# Redesigning a minibinder against an Oceanospirillaceae diguanylate cyclase

Target sequence: MAEINHLKDKLQHQATHDVLTGLYNRRFLEEQAEKVFTDFTNSPISILMIDIDHFKKVNDKFGHKTGDDVLQLLAKVMTDERDNNDIVCRYGGEEFLILLPHHPSEQGYQKAEHIRIQYEREVAARFPEAKENSISIGLATSPNNGISFDAAYQAADKALYAAKHSGRNRTIMADATPKKI

Starting binder: MARLSPAERRARRLLAYLAEDLRYSTRDPEGRRLYRAFVAAFDRHGPNSPETRRAYREFYRYMRRRR

Co-folded model of the target and the binder:
């Protein structure tokens, strides 16, 4: 019984987590987001979309082992900054998402900036050849940037695009949504 | 007001935000109806009741799939 329960726990963990980083995978994050967003007592809810700047260049110049180590470093920084209710996810290859219940946009911005600065510090310390590497962050907050997860996600993704195209290594907050819903 | 828990205060701020937008709109009578049902449940049963949570879930699901 105990051996079977340990195996079931391991298989469930593999189905819900990214193997490299140990973070939640995209599918599990989307399932949790539905639960979080349908409970109005979690509002306001902030979303951070995070992308590693020039990640292809890191892989090309230093090899995929170093790229994997950088992904794991970012995952550790995000996990160290996590509150109990926060949901941290590897959303794509070099894209990460953190879901922040009970965070108005100002608190979401403060957490985003702390993650960005801490990552910059840690990558410089651990990977001297990649010391100038950084992350870019898009922030959106429900309900101001959309009531649903999909609407807030789209707003955060647009803000991330703006961060990457205004010089990278920065956090951009989504524009205010028109007051009509 | 002095009686409100932190969760109740957050819920009231959300209500005020949603009411501001819906207060001036006639374009979505079903959205307005579901919002008013949520407010009525909130006022009658409080923010943590099953009735209030159900009313918000219906409102949220409508708002998510609105045309």
């Amino acid at each position: 019984m105990a051996e079977i329960n340990h195996l079931k726990d391991k298989l469930q963990h593999q189905a819900t987590h990214d193997v490299l980083t140990g973070l939640y995978n995209r599918r599990f994050l989307e399932e949790q987001a539905e639960k979080v967003f349908t409970d109005f007592t979690n509002s306001p809810i902030s979303i951070l979309m995070i992308d590693i700047d020039h990640f292809k260049k890191v892989n090309d110049k230093f090899g995929h082992k170093t790229g994997d180590d950088v992904l794991q470093l970012l995952a550790k920084v995000m996990t160290d900054e996590r509150d109990n209710n926060d949901i941290v996810c590897r959303y794509g290859g070099e894209e990460f998402l953190i879901l922040l219940p009970h965070h108005p946009s100002e608190q979401g911005y403060q957490k985003a900036e702390h993650i960005r600065i801490q990552y910059e510090r840690e990558v410089a310390a651990r990977f001297p050849e990649a010391k100038e590497n950084s992350i870019s962050i898009g922030l959106a907050t429900s309900p101001n940037n959309g009531i649903s997860f999909d609407a807030a996600y789209q707003a955060a993704d647009k803000a991330l695009y703006a961060a990457k195209h205004s010089g990278r290594n920065r956090t951009i907050m989504a524009d205010a949504t028109p007051k009509k819903i | 007001m002095a009686r409100l828990s932190p969760a109740e205060r957050r819920a009231r701020r959300l209500l005020a935000y949603l009411a501001e937008d819906l207060r001036y709109s006639t374009r979505d009578p079903e959205g307005r109806r579901l919002y008013r049902a949520f407010v009525a449940a909130f006022d009658r049963h409080g923010p943590n009741s099953p009735e209030t949570r159900r009313a918000y879930r219906e409102f949220y699901r409508y708002m998510r799939r609105r045309r």

Every structure and binding outcome described here comes from computational prediction, not measurement.

## Y17F+R66M

Binder Y17, in helix 1, rests against target P143 and N144. Binder R66, in helix 3, touches target I181 and hydrogen-bonds to its backbone. How does Y17F+R66M alter the interaction?

Prediction: The modelled interaction is essentially unaltered.

F17 keeps the P143 contact, while M66 has no lasting partner. Neither the tyrosine hydroxyl nor the I181 bond appears essential. The starting binder remains the working design.

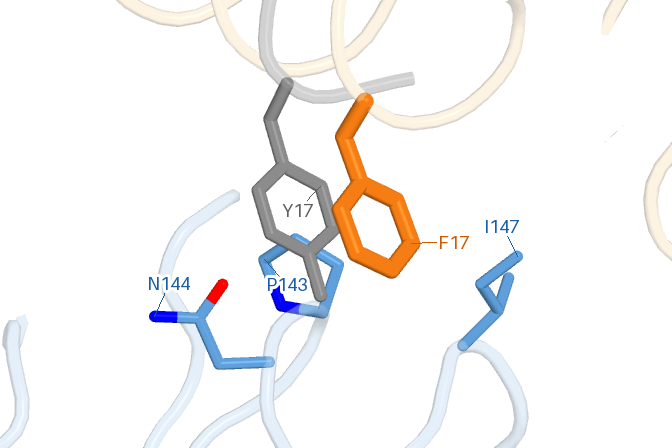
Y17F beside target P143, N144 and I147, with the old side chain gray, the new one orange and the target's residues blue. The close-ups each come from a single predicted structure, whose polar contacts are dashed; the text counts only contacts that most of the models share.

## Y17F+R67E

Binder Y17 touches target P143 and N144, while R67, in the binder's terminal loop, has no regular contact. Should Y17F+R67E bind worse than the working design?

Prediction: No, it is expected to bind far better.

F17 retains both neighbours. E67 settles against target G146, I147 and A151, and hydrogen-bonds to the I147 and S148 backbone and the S148 side chain. A carboxylate can accept bonds from backbone amides and a serine hydroxyl, which plausibly explains the gain, though neither replacement is tested alone. Both enter the working design.

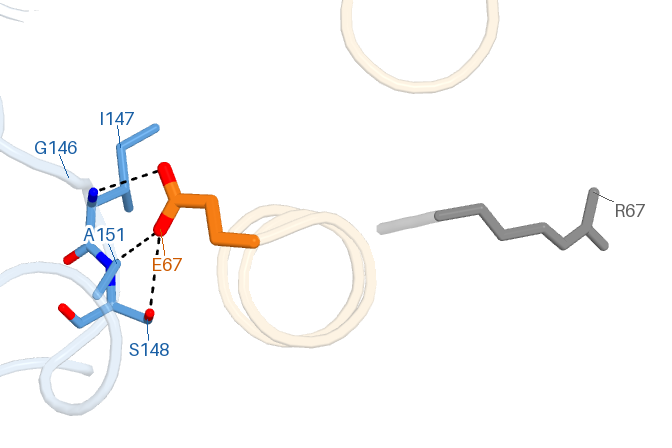
R67E near target G146, I147, S148 and A151, with the old binder laid onto the new pose.

## Y56V+E67Y

Binder Y56, in helix 3, lies against target T38 and F40, and binder E67 bonds to target I147 and S148. What happens to predicted affinity with Y56V+E67Y?

Prediction: Predicted affinity falls sharply.

The mutant cannot be placed reliably on the target, so its contacts are unknown. Valine lacks tyrosine's reach, and tyrosine cannot mimic a carboxylate, so either replacement could be responsible. Neither is kept.

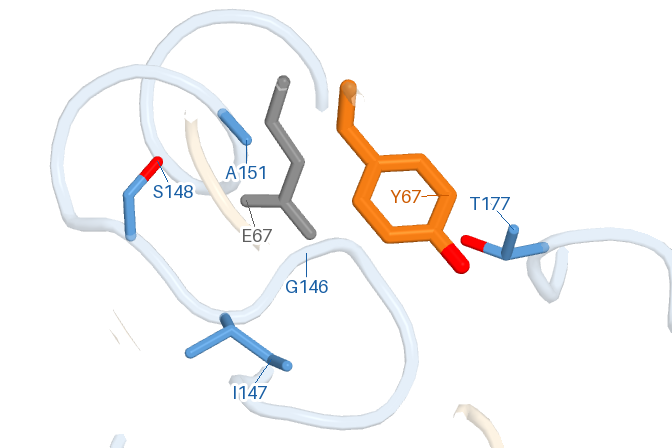
E67Y laid onto the earlier design's pose, near target G146, I147, S148 and A151.

## Y60H

Binder Y60, in helix 3, nestles among target F37, T38, I147 and S148 and hydrogen-bonds to the F149 backbone. Which direction does binding move with Y60H?

Prediction: Computed binding moves downward.

H60 packs against the same residues but bonds to the F37 backbone instead. Its smaller, more polar ring probably suits this partly hydrophobic site less well. Y60 stays.

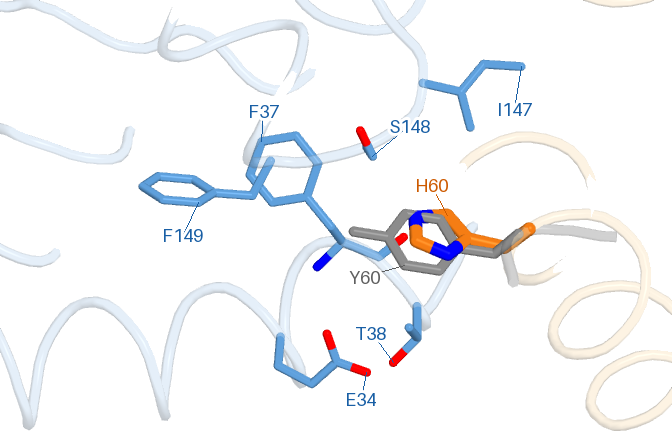
Y60H among target F37, T38, I147, S148 and F149.

## R10T+R53N

Binder R10, in helix 1, touches and hydrogen-bonds to target H102. Binder R53, in helix 3, forms a salt bridge with target D39. What is the impact of R10T+R53N on the bound state?

Prediction: The modelled bound state is strongly destabilised.

T10 meets target T41 and S43 instead of H102, and N53 only grazes target D39 and F40. Short, neutral side chains seem unable to stand in for the arginines, although their separate effects are unknown. Both replacements are dropped.

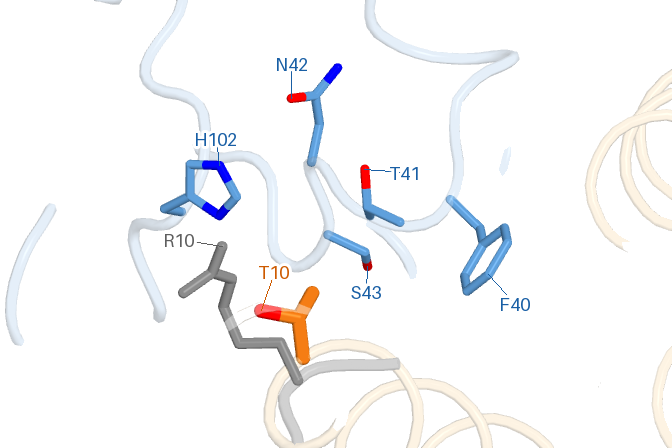
R10T with target F40, T41, S43 and H102.

## P47V

Binder P47, in the loop before helix 3, leans on target F40. How does P47V alter the interaction?

Prediction: The computed interaction is enhanced.

V47 touches the same residue, so the contacts alone do not explain the gain. A branched hydrophobic side chain may fit the ring better, or removing proline may let the loop relax. V47 joins the working design.

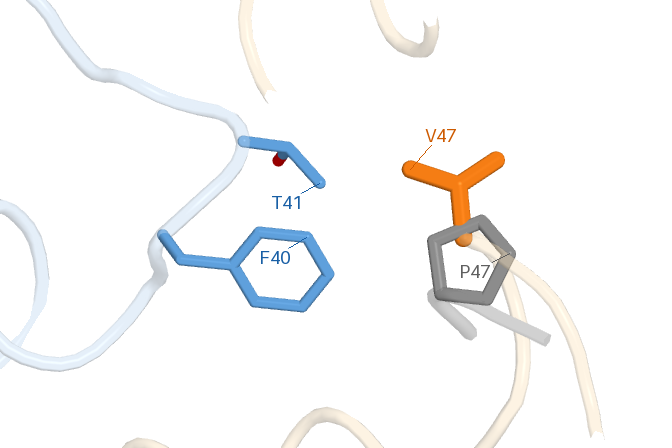
P47V beside target F40 and T41.

## M63W

Binder M63, in helix 3, sits against target I147. Should the M63W mutant bind worse than the working design?

Prediction: No, predicted binding is about the same.

W63 still meets I147. Elsewhere, binder R61 gains a salt bridge with target E34, while binder F59 loses touch with I147. The extra bulk seems to bring no net benefit, and M63 stays.

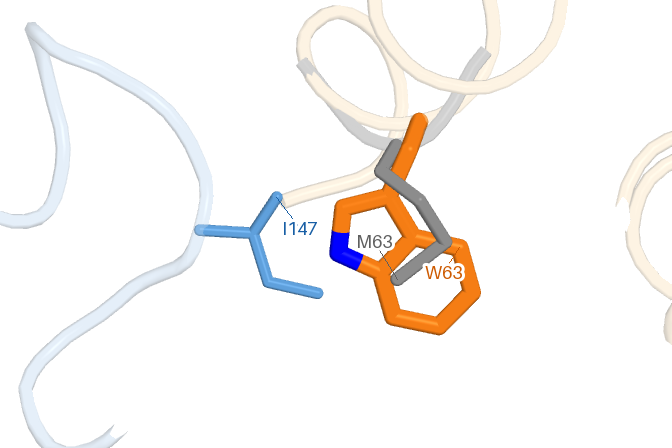
M63W next to target I147.

## R53K

Binder R53 pairs its positive charge with target D39. How does predicted affinity change with R53K?

Prediction: Predicted affinity rises.

K53 preserves the salt bridge and also lies against target D39 and F40, although binder R10 loses a hydrogen bond to the target's T41 backbone. Lysine likely offers the same charge with a snugger fit beside the ring. K53 is carried forward.

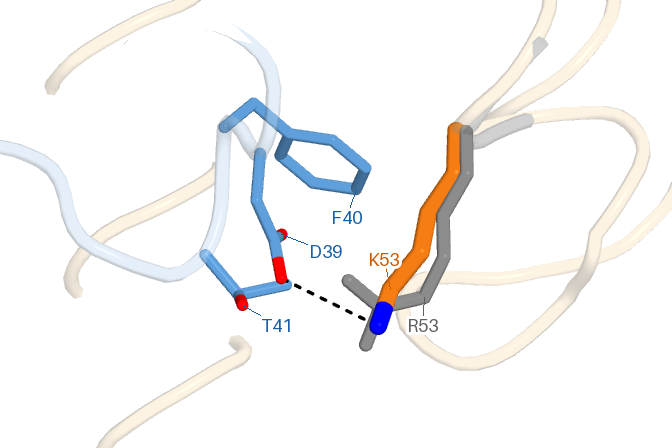
R53K with target D39, F40 and T41.

## Y60F

Binder Y60 contacts target F37, T38, I147 and S148, and its hydroxyl bonds to the F149 backbone. Which way does binding move with Y60F?

Prediction: Computed binding stays roughly flat.

F60 keeps the packing without the hydrogen bond. Binder L18 and F59 also lose contact with target I147, as does binder Y24 with target K179. Together with Y60H, this suggests that a large, mostly nonpolar ring matters more than the bond. The working design retains Y60.

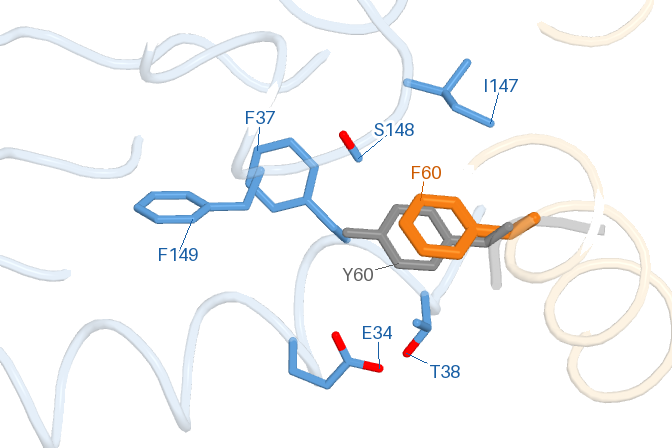
Y60F among target F37, T38, I147, S148 and F149.

## S25M

Binder S25, in the loop after helix 1, has no persistent contact with the target. How does S25M affect the bound state?

Prediction: The modelled bound state is destabilised.

M25 finds no partner either. Binder F42 gains contact with target F40, but binder L14, Y24 and F59 lose target S43, K179 and I147, respectively. The cost is probably indirect, perhaps through a change in loop shape. S25 stays.

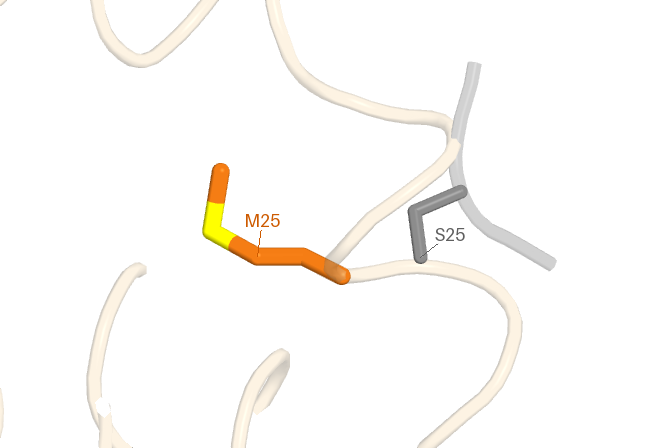
S25M, with the old binder laid onto the new pose and no target residue near enough to draw.

## R27P+T52P

Binder R27 is a loop residue without a regular target partner, while binder T52, early in helix 3, touches target F40. How does R27P+T52P alter the interaction?

Prediction: The predicted interaction is enhanced.

P27 stays off the interface, P52 still meets F40, and binder F42 gains contact with that ring. Proline restricts the backbone and may help hold the binder in its bound shape, but the gain cannot be assigned to either replacement. Both are carried forward.

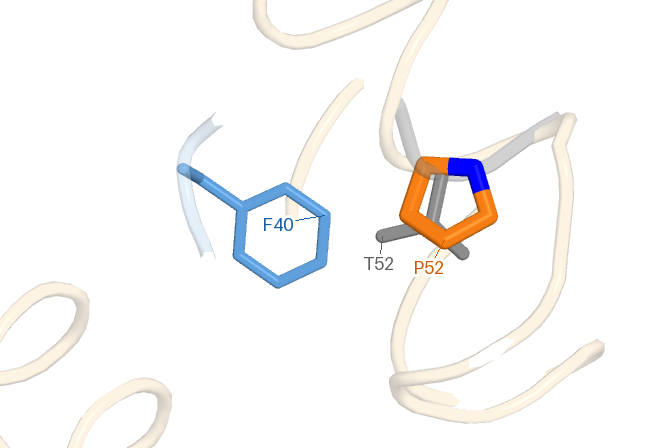
T52P beside target F40.

## F59H

Binder F59, in helix 3, only brushes target I147. Should F59H bind worse than the working design?

Prediction: Yes, it is expected to bind worse.

H59 makes no lasting target contact, although binder F17 now reaches I147. Phenylalanine may support the binder's own hydrophobic packing in a way that polar histidine cannot. F59 is retained.

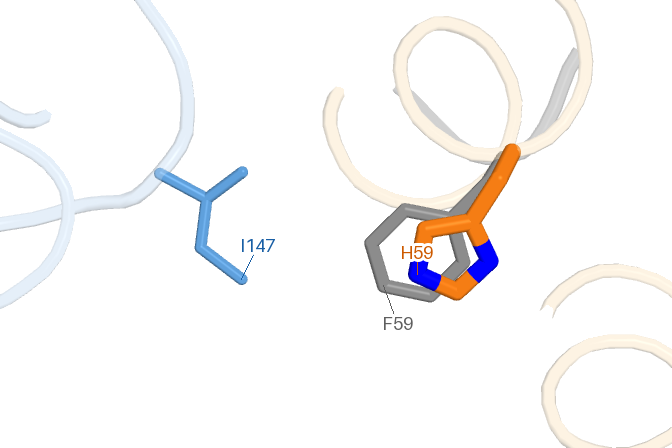
F59H near target I147.

## A11I+F38Y

Binder A11, in helix 1, and F38, in helix 2, both border target F40. What change in predicted affinity follows from A11I+F38Y?

Prediction: Predicted affinity falls steeply.

No dependable bound arrangement emerges. Both replacements add bulk, and tyrosine adds a polar hydroxyl, so crowding around F40 is a reasonable guess, with either or both at fault. Neither is adopted.

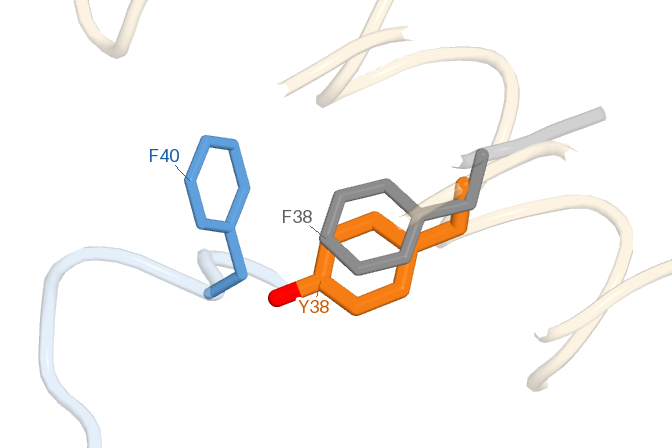
F38Y laid onto the earlier design's pose, beside target F40.

## L14A+K53P

Binder L14, in helix 1, spans target F40, S43 and P143. Binder K53 touches target F40 and forms the salt bridge with D39. In which direction does L14A+K53P move binding?

Prediction: Modelled binding moves downward.

A14 touches target F40, T41 and S43 but not P143, and P53 keeps only F40. Binder F17 shifts from target P143 and N144 to P44 and P104, while binder L18 trades target I147 for S43. Helix 1 appears to slide, and this or the missing salt bridge could explain the decline. The working design is unchanged.

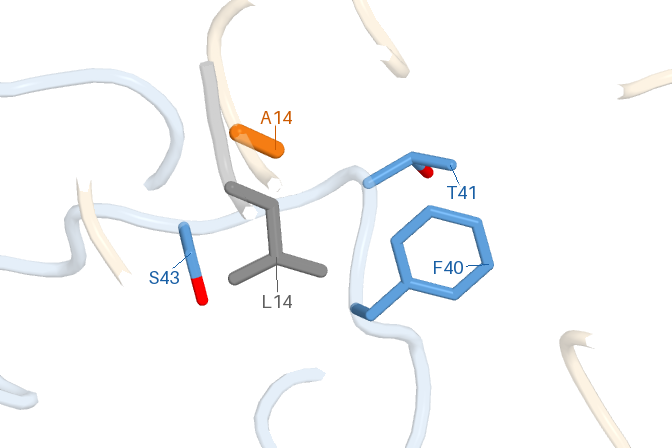
L14A near target F40, T41 and S43, with the old binder laid onto the new pose.

## D21E

Binder D21, in helix 1, makes only glancing contact with target I147. What impact does D21E have on the bound state?

Prediction: The computed bound state is essentially unaltered.

E21 has the same charge and no consistent partner, suggesting that extra length offers little at this edge of the interface. D21 stays.

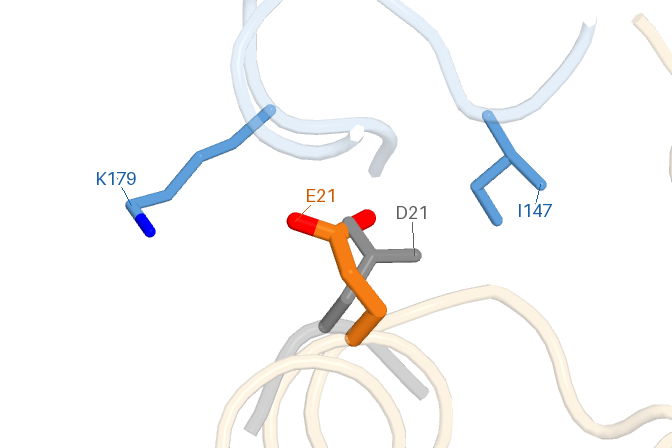
D21E with target I147 and K179.

## A11D+Y60E

Binder A11 adjoins target F40, while binder Y60 sits among target F37, T38, I147 and S148 and bonds to the F149 backbone. How does A11D+Y60E alter the interaction?

Prediction: The predicted interaction is greatly diminished.

The mutant's position on the target is too uncertain to read contacts from. Burying a negative charge against hydrophobic residues is generally costly, and either replacement could carry that penalty. Both are discarded.

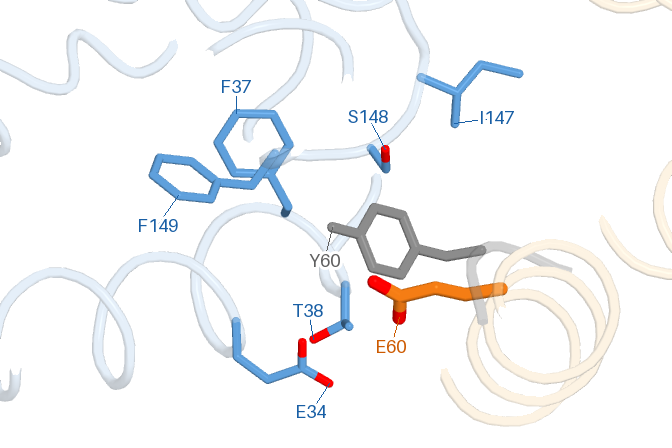
Y60E laid onto the earlier design's pose, among target F37, T38, I147, S148 and F149.

## The final design

The best design carries Y17F+R27P+P47V+T52P+R53K+R67E. It is predicted to bind far better than the starting binder, and its interface is modelled with confidence.

Final sequence: MARLSPAERRARRLLAFLAEDLRYSTPDPEGRRLYRAFVAAFDRHGVNSPEPKRAYREFYRYMRRRE

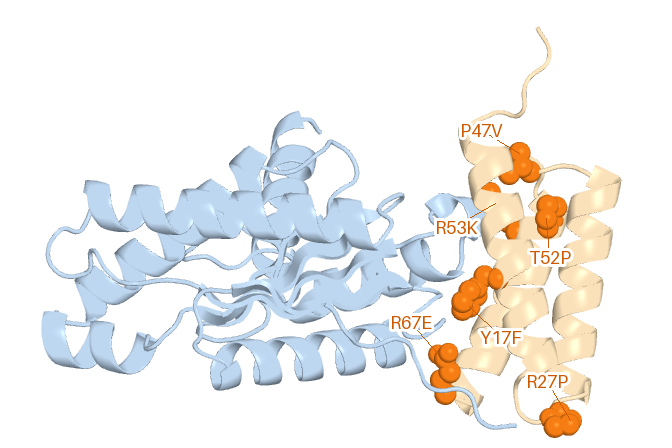
The final complex, with the target pale blue, the binder pale orange and side chains that differ from the start as orange spheres.

## What this target wants from a binder

The predictions favor a close, nonpolar enclosure for target F40, formed by binder A11, L14, F38, F42, V47, P52 and Y56. Valine does better than proline at 47. At the rim, lysine does better than arginine at 53, touching F40 while pairing with target D39.

Along binder helix 3, position 60 suits tyrosine or phenylalanine against target F37, T38, I147 and S148, and methionine is enough at 63. Binder R61 and R64 supply positive charge opposite target E34. At the binder's tip, the best design uses E67 to accept hydrogen bonds from target I147 and S148. On helix 1, binder R10 reaches target H102, while hydrophobic L14, F17 and L18 cover target P143, N144 and I147.

The predictions disfavor histidine at binder positions 59 and 60 and methionine at 25, so even residues with little target contact deserve care. Paired replacements give less certain guidance, but they warn against adding bulk or negative charge within the F40 enclosure, putting an acid at 60, shortening the side chains at 10, 14 and 56, or giving up the charges at 53 and 67.